# Fitting a helical minibinder to CheD

This site on CheD, a probable bacterial chemoreceptor glutamine deamidase, poses a mixed chemical problem. It consists largely of loops, where greasy side chains lie beside positive charges and exposed backbone. A binder has to cover the nonpolar surface without stranding polar groups away from water.

Target sequence: MLNVGIGEIAVLDKPGKIGAIGLGSCVAVAMYDPIAKVGGMVHVLLPDSRGQKTELPGKFANTGVPYLLKLMEQKGARKDRIIVKIAGGASLMNVSVGNFGDIGKRNIEAVKEQLNALGLRLQGEDTGGNEGRTFILDLATGTFTVKTARSGLRQI

Starting minibinder, 84 residues: SREGEEIRRIVDEMSRKLEKALRRGEFEKARRIFEKYIEELERRAEDLERRGLGEEYFSLEDVEYLRGQYKALVIDAKMERASQ

Predicted starting complex, target first:
């Protein structure tokens, strides 16, 4: 399995699995084109780069989501065929100070804003709550799977 | 459960102390607070996993989720101050 760490992006155009392990407040965005057989994932840490340069465009929703789409298209994916599903955005620490609180909710909202701005339809999600998640895209089957700490694997 | 409640209490105490330090821009203090609490949480996760209770109450994976959220909180706080 190709692991997508915090702020990383991976795209495959061959059979294989892409996964993000350790999704607390982070949101993983998975994209799959079932005709081109191209899939990718980004592991978003924070909502907004705030205009700052980053070595890891995947670290922020506003840079990572558009960049994932660009890499997908470079591999032959088409936006009108791409299936998008997301997971993560939990609230594990109860910090409620200005921009510090509810980072999980802020990440979910920012990712959804980026998907909408790009004309991508969100087709599944497993987000929020207070549980950590692992999110896996299997390119061989075109399936999206989530594991939580207290439940087994399930398709979304 | 008693184990779940104790873990929540420790996390809430850590969160409160981190919030105070981060609001004051005391990033070194925030790091020391997090390191102290996360070491204790890690020990408890290890104990629960040895007893076959990690997935039910608190696991080493949950510790890694907390490390990720801490990283996000610190970066967000630093970016906020840098924009002032």
């Amino acid at each position: 399995m190709l692991n997508v760490g915090i702020g990383e992006i991976a795209v495959l155009d061959k059979p294989g699995k892409i996964g993000a392990i350790g999704l607390g407040s982070c949101v993983a965005v998975a994209m799959y084109d079932p005709i081109a057989k191209v899939g990718g994932m980004v592991h978003v840490l924070l909502p907004d780069s705030r205009g700052q340069k980053t070595e890891l465009p995947g670290k922020f929703a506003n840079t990572g989501v558009p960049y994932l789409l660009k890499l997908m298209e470079q591999k032959g994916a088409r936006k009108d065929r791409i299936i998008v599903k997301i997971a993560g955005g939990a609230s594990l620490m109860n910090v409620s100070v200005g921009n510090f609180g509810d980072i999980g909710k802020r990440n979910i909202e920012a990712v959804k804003e980026q998907l909408n701005a790009l004309g991508l339809r969100l087709q599944g999600e497993d987000t929020g709550g207070n549980e950590g998640r692992t999110f896996i895209l299997d390119l061989a089957t075109g399936t999206f799977t989530v594991k939580t700490a207290r439940s087994g694997l399930r398709q979304i | 459960s008693r184990e779940g409640e104790e873990i929540r209490r420790i996390v809430d105490e850590m969160s409160r102390k981190l919030e105070k330090a981060l609001r004051r821009g005391e990033f070194e203090k925030a790091r020391r607070i997090f390191e102290k609490y996360i070491e204790e949480l890690e020990r408890r996760a290890e104990d629960l996993e040895r007893r076959g209770l990690g997935e039910e109450y608190f696991s080493l994976e949950d510790v890694e989720y907390l490390r990720g959220q801490y990283k996000a909180l610190v970066i967000d706080a630093k970016m906020e101050r840098a924009s002032q």

Binder helix 4 runs along the site, while helix 1 meets the CheD loop spanning L92 to F100. All structures here are predicted, and every change in binding is computed from them rather than measured. Each variant is made from, and compared with, the best design so far, called the reference.

## Helix 4 and its flanks

The variant with L66I's position changed as L66->I, together with K71->F, is predicted to bind more tightly than the starting design. On helix 4, I66 keeps the leucine's contact with CheD's M93 but gives up L92. K71 only grazes the target's I6, whereas F71 rests against its L45. Covering that leucine with an aromatic ring plausibly helps, though neither mutation is tested alone. Both enter the reference.

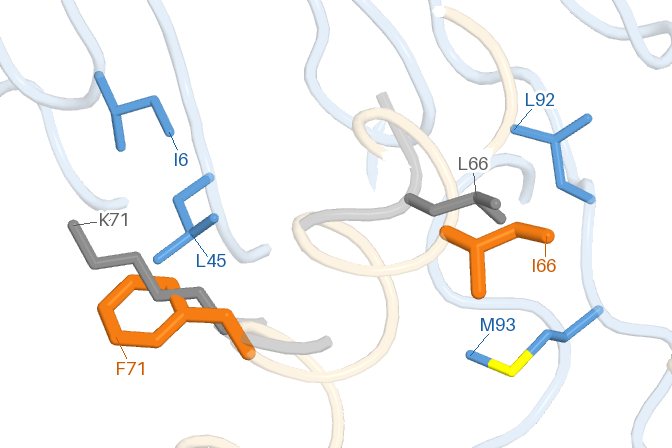
L66->I and K71->F near CheD's I6, L45, L92 and M93, with old side chains gray, new ones orange and target residues blue. Here and below, any dashes link polar atoms that lie close in one sampled model; the description keeps to bonds found in a majority of the models.

Next come V11->I and Y65->R, and the computed verdict is a loss. Position 11, on helix 1, touches CheD's M93 either way. On helix 4, R65 retains the target's L92 and G132 but trades G22 for G24. A flat ring may suit this glycine-rich surface better than a flexible, charged chain.

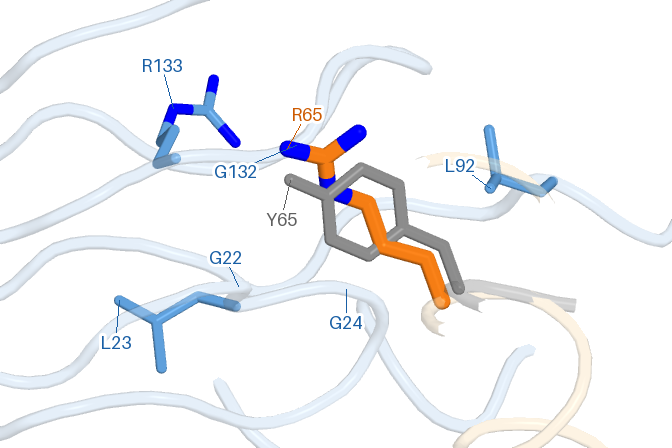
Y65->R beside CheD's G22, G24, L92 and G132.

The binder with E56->L and E80->D is a comparable hit to the reference in the prediction. L56, on helix 3, brushes CheD's R150, where the glutamate has no steady partner. Near the end of helix 4, D80 turns a marginal contact with the target's R50 into a salt bridge and also meets F100. The added contacts bring no net benefit, and neither mutation is kept.

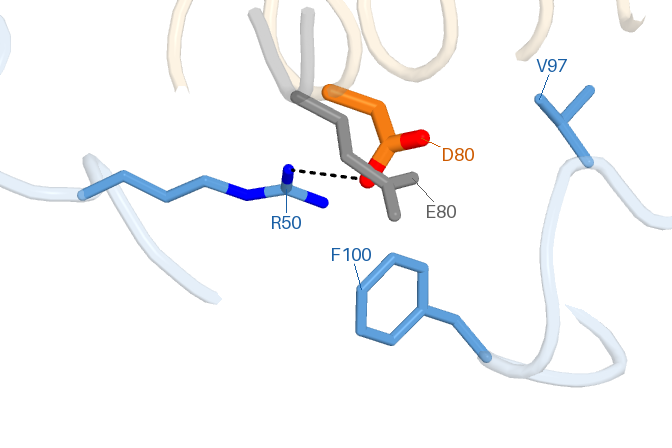
E80->D beside CheD's R50, V97 and F100.

## The surface around CheD's M93 and the charged rim

With S15->M and L73->D, predicted binding weakens sharply, and the binder cannot be placed reliably. In the reference, S15 on helix 1 touches CheD's V95, while L73 on helix 4 nestles against its F100 and I103. Burying a carboxylate among those hydrophobic groups would be costly, making D73 the likelier culprit.

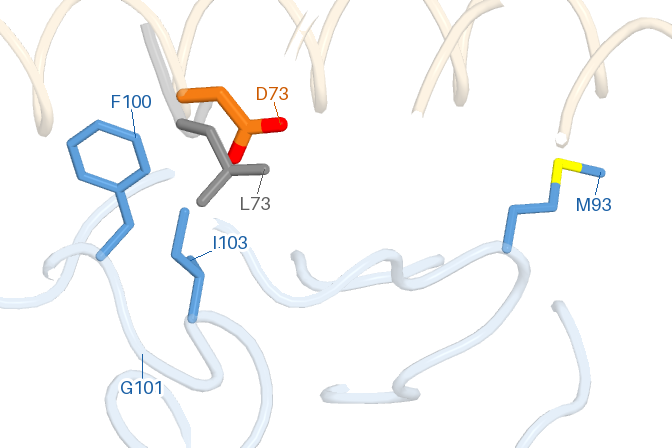
L73->D among CheD's M93, F100 and I103.

The modelled outcome of R8->A with I66->E is a large loss, again without a dependable structure. R8, on helix 1, only skims CheD's L92, but I66 sits against its M93. Putting a charge against that methionine probably explains more than shortening the arginine does.

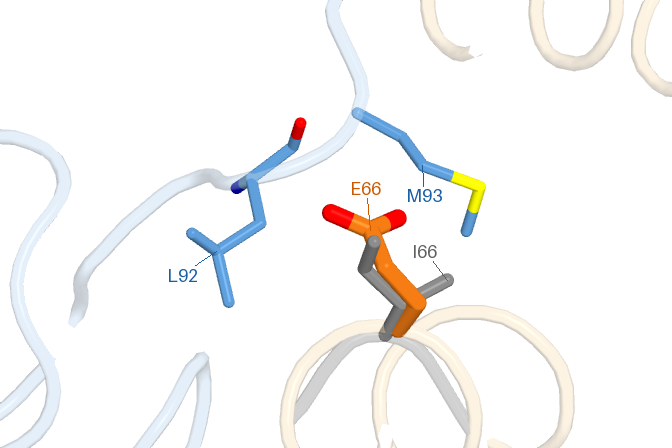
I66->E near CheD's L92 and M93, with the variant laid onto the reference pose.

The complex carrying V11->R and M79->E is predicted to be less tight than the reference. R11 exchanges contact with CheD's M93 for a hydrogen bond to the L92 backbone. On helix 4, M79 lies across the target's S49, R50 and F60, whereas E79 forms a salt bridge with K59 instead. Polar bonds must compete with water, so they may not repay the lost packing.

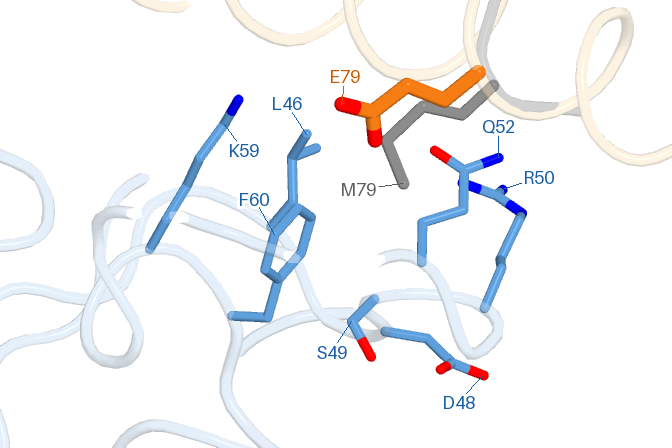
M79->E near CheD's S49, R50, K59 and F60.

## The middle and end of helix 4

For Q69->F with E80->Q, the computed verdict is a heavy loss. Q69 hydrogen-bonds to the backbone of CheD's L92 and M93. Phenylalanine touches the target's S25 and L92 but cannot make those bonds, and binder residues M14 and I66 also lose hold of M93. Position 80 stays marginal, which points toward position 69 as the cause.

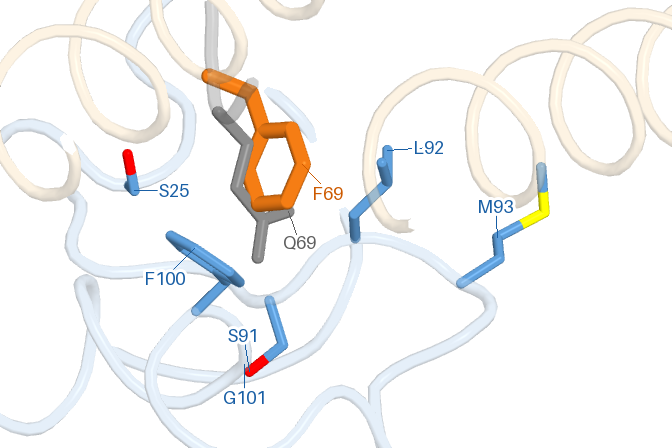
Q69->F beside CheD's S25, L92 and M93.

The binder with A72->S and L73->P is predicted to be a far weaker hit, and its placement is uncertain. In the reference, A72 fits against CheD's L45 and I103, with L73 also meeting I103. Serine brings a hydroxyl to this greasy patch, while proline removes a backbone hydrogen bond and tends to bend a helix. Either could do the damage.

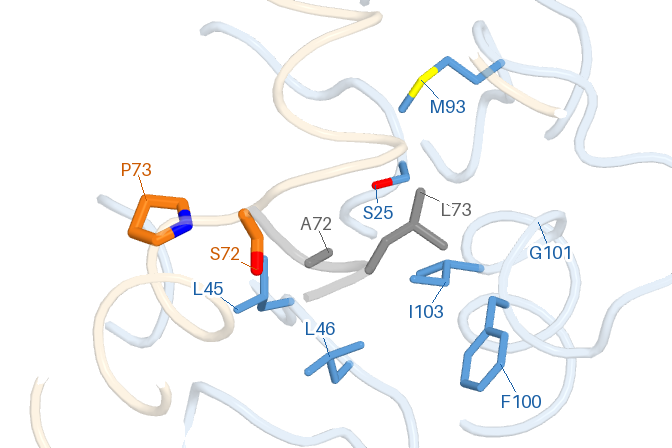
A72->S and L73->P, overlaid on the reference pose, near CheD's L45, F100 and I103.

With G68->I and E80->D, predicted binding improves. G68 has no steady contact, whereas I68 reaches CheD's I6. D80 again pairs with the target's R50 and meets F100, while binder residues Y65 and A72 gain contacts with CheD's G24 and L46, respectively. Since E80->D brings no gain alongside E56->L, the added hydrophobic contact at 68 is the likelier source, though it is not isolated. Both mutations are carried forward.

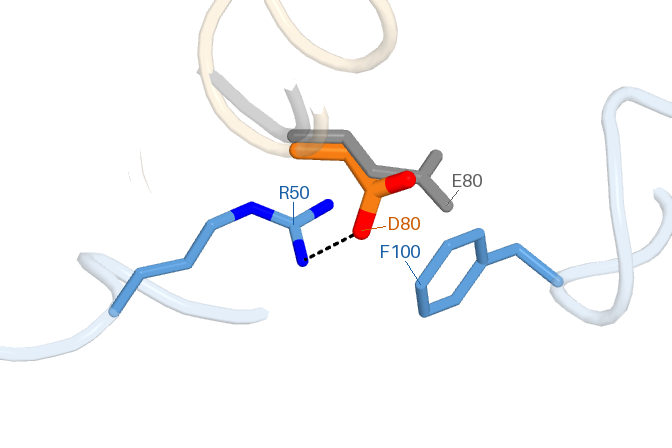
E80->D beside CheD's R50 and F100.

## Where both helices meet the target's loops

The modelled result of E19->Q with L22->K is a large loss. On helix 1, E19 lies against CheD's V95 and S96, and L22 against its V97. Both replacements leave those partners and merely brush the target's N99, suggesting that this stretch of helix no longer holds the loop.

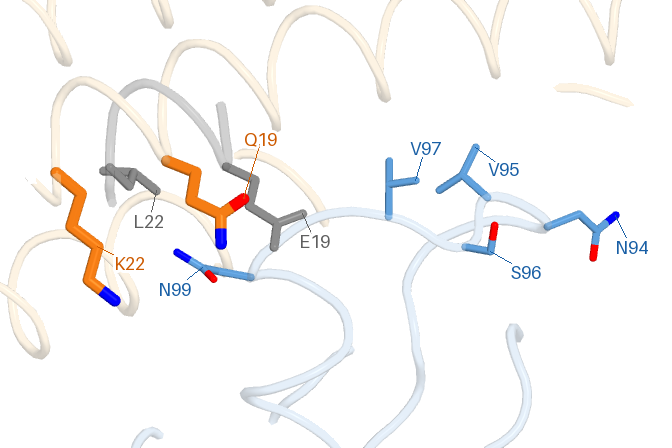
E19->Q and L22->K near CheD's V95, S96, V97 and N99.

The variant with Q69->E and Y70->R is expected to bind far less tightly, and no trustworthy complex emerges. Glutamate has nearly the shape of glutamine but lacks the amide NH2 that can donate hydrogen bonds to CheD's backbone at L92 and M93. Neighbouring Y70 hardly reaches the target's M93, although replacing it could disturb the binder's own fold.

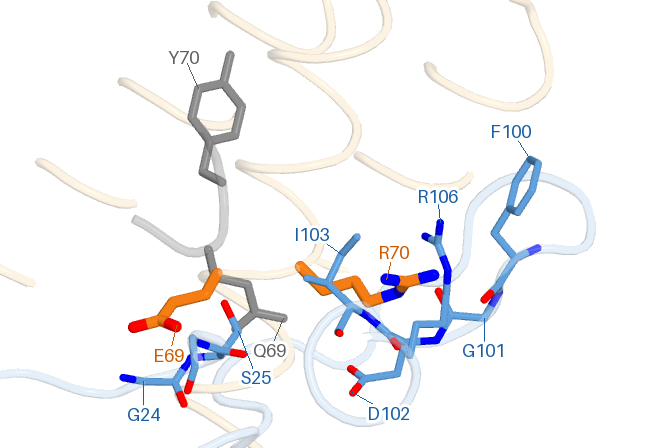
Q69->E and Y70->R, overlaid on the reference pose, with CheD's S25, F100, D102 and I103.

L18->A with D76->Y draws a computed verdict of severe loss. On helix 1, A18 gives up only a faint contact with CheD's M93. On helix 4, D76 forms salt bridges with the target's R50 and R106. Tyrosine spreads over CheD's L46, P47, R50 and F100 but offers no charge, so this spot appears to value charge pairing above coverage.

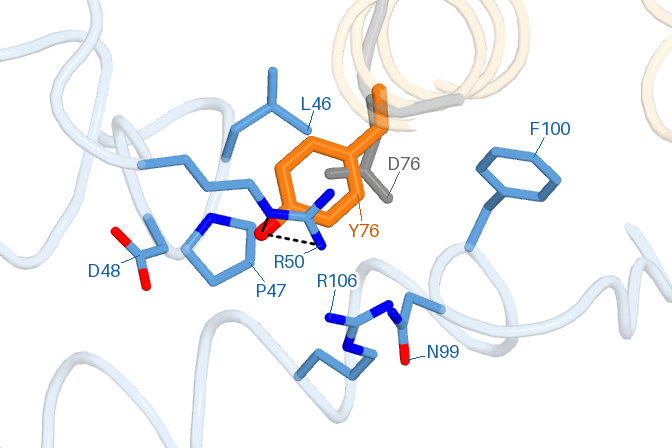
D76->Y among CheD's L46, R50, F100 and R106.

The binder with I75->K and D80->N is a much weaker hit in the prediction, with no reliable bound arrangement. In the reference, I75 on helix 4 covers CheD's L46, and D80 pairs with its R50. Adding a positive charge and removing a negative one probably suits this basic region poorly, and the leucine loses a nonpolar partner.

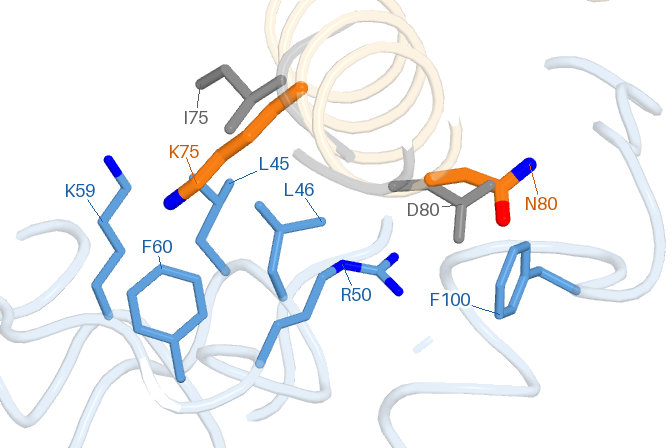
I75->K and D80->N, overlaid on the reference pose, near CheD's L46, R50 and K59.

With L22->G and Q69->I, modelled binding falls steeply, and the binder's position is unresolved. Glycine removes the side chain that meets CheD's V97 and tends to loosen helices. Isoleucine cannot reproduce the glutamine's hydrogen bonds to the target backbone. Each helix may thus lose a hold on the same loop.

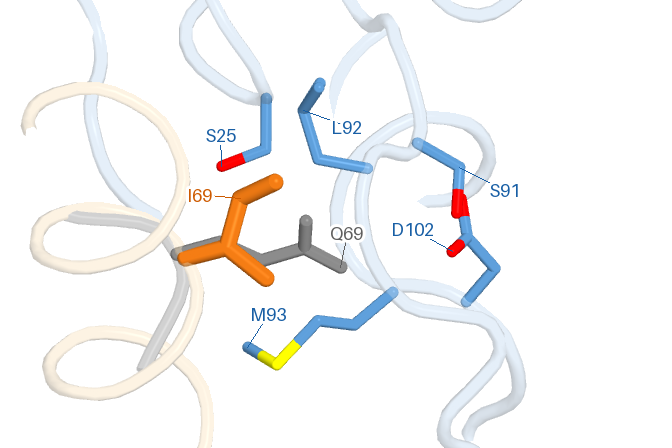
Q69->I, overlaid on the reference pose, beside CheD's S25, L92 and M93.

The predicted effect of I66->Y with D80->N is a loss. Y66 touches CheD's L92 and M93, as I66 does in the current reference. N80 keeps the target's F100 and hydrogen-bonds to its R50 and V97 backbone, but the salt bridge is gone. Binder residues Y65 and A72 also lose CheD's G24 and L46, so either weaker charge pairing or a shift caused by the bulky ring could be responsible.

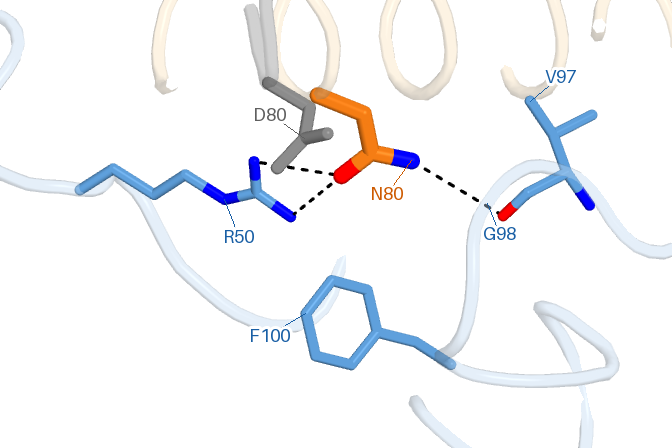
D80->N beside CheD's R50, V97 and F100.

## Helix 1 along CheD's V95 to V97

The complex with S15->I and E19->S is predicted to be less tight. I15 settles against CheD's M93 and V97, where serine makes only glancing contact with the loop. S19 leaves the target's V95 and S96 for F100, and binder Q69 loses its hydrogen bond to CheD's L92. The new contacts seem to come at the expense of the existing fit.

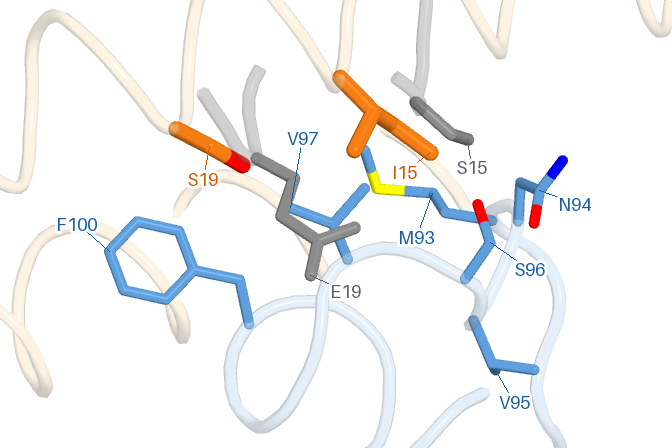
S15->I and E19->S near CheD's M93, V95, S96, V97 and F100.

For R8->L with E19->N, the computed verdict is a large loss. Position 8 has no steady target contact before or after. The shorter N19 keeps CheD's V95 but loses S96. That small difference does not explain so large a drop.

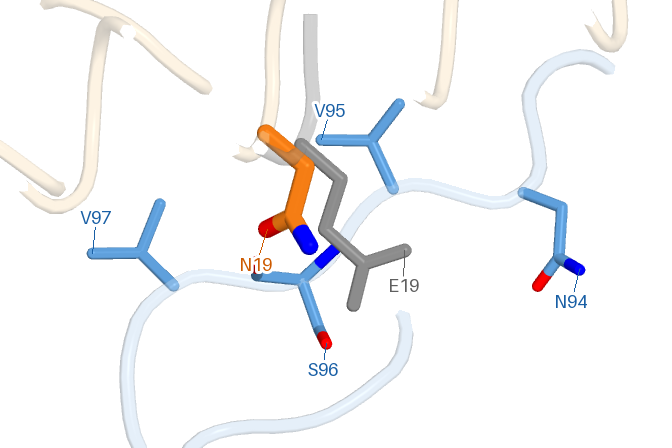
E19->N beside CheD's N94, V95, S96 and V97.

## Around CheD's L92

The binder with R23->N and Q69->V is modelled as a far weaker hit. On helix 1, R23 hydrogen-bonds to the backbone of CheD's S96 and leans on V97, while N23 reaches neither. V69 touches the target's L92 and F100 but forfeits the glutamine's hydrogen bonds. Both mutations remove links to the loop backbone, which plausibly accounts for the loss.

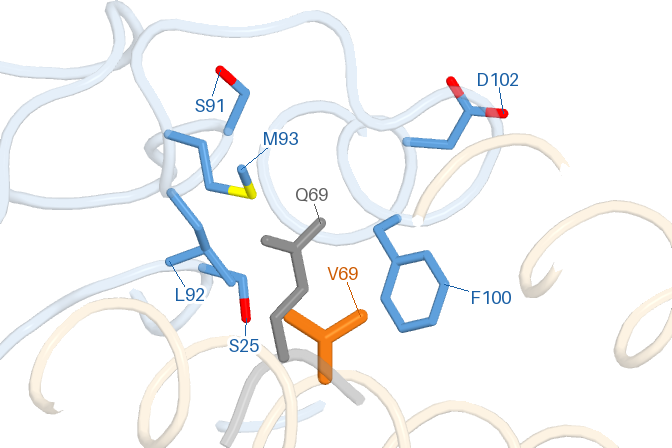
Q69->V among CheD's L92, M93 and F100.

With Y65->V and Y70->D, predicted binding weakens greatly, leaving no credible docked structure. Valine is probably too small to replace a ring that spans CheD's G22, G24, L92 and G132. Y70 has little target contact, but aspartate there may destabilize helix 4.

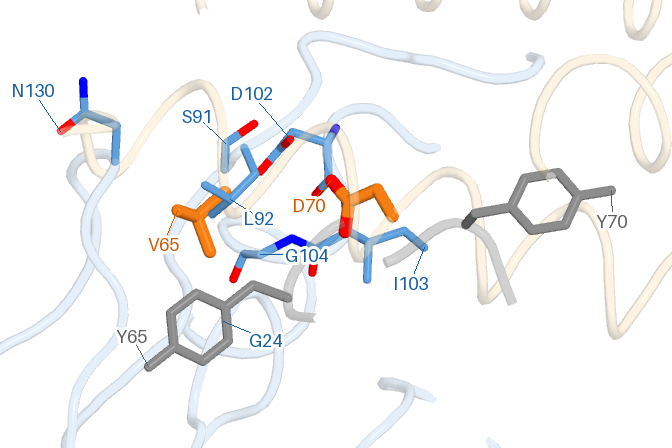
Y65->V and Y70->D, overlaid on the reference pose, with CheD's G24, S91, L92 and D102.

## The whole interface

The best design carries L66->I, G68->I, K71->F and E80->D. It is predicted to bind far better than the start, and its interface is modelled with confidence.

Final sequence: SREGEEIRRIVDEMSRKLEKALRRGEFEKARRIFEKYIEELERRAEDLERRGLGEEYFSLEDVEYIRIQYFALVIDAKMDRASQ

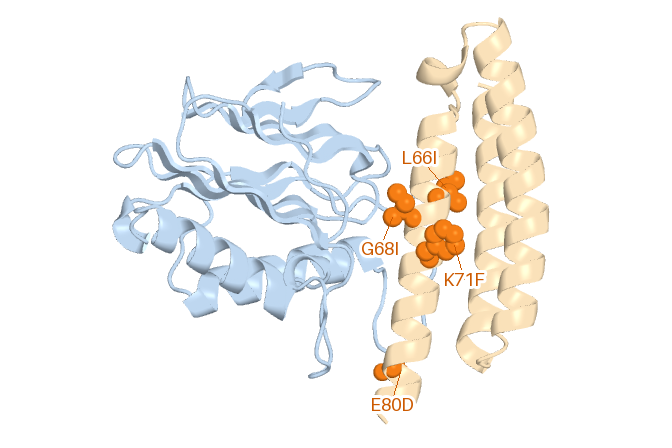
The final complex, with CheD pale blue, the binder pale orange and side chains that differ from the start as orange spheres.

The predictions favor a largely hydrophobic face on helix 4, though paired mutations leave each position's share uncertain. That face has an aromatic Y65 over CheD's glycines, I66 against its L92 and M93, and I68 reaching its I6. A small A72 and nonpolar L73 and I75 cover the target's L45, L46 and I103, while M79 extends to its F60. F71 arrives in a favorable pair but is not among the final steady contacts.

The favored polar groups have specific partners. Glutamine at 69 bonds to CheD's L92 and M93 backbone, aspartate at 76 pairs with its R50 and R106, and aspartate at 80 also engages R50. On helix 1, E19, L22 and R23 hold the target's V95 to V97, while V11 and M14 flank its M93.

The predictions disfavor variants that put charge at binder positions 65, 66, 73, 75 or 79, place proline at 73, replace Q69 or E19, or remove the negative charge at 76 or 80.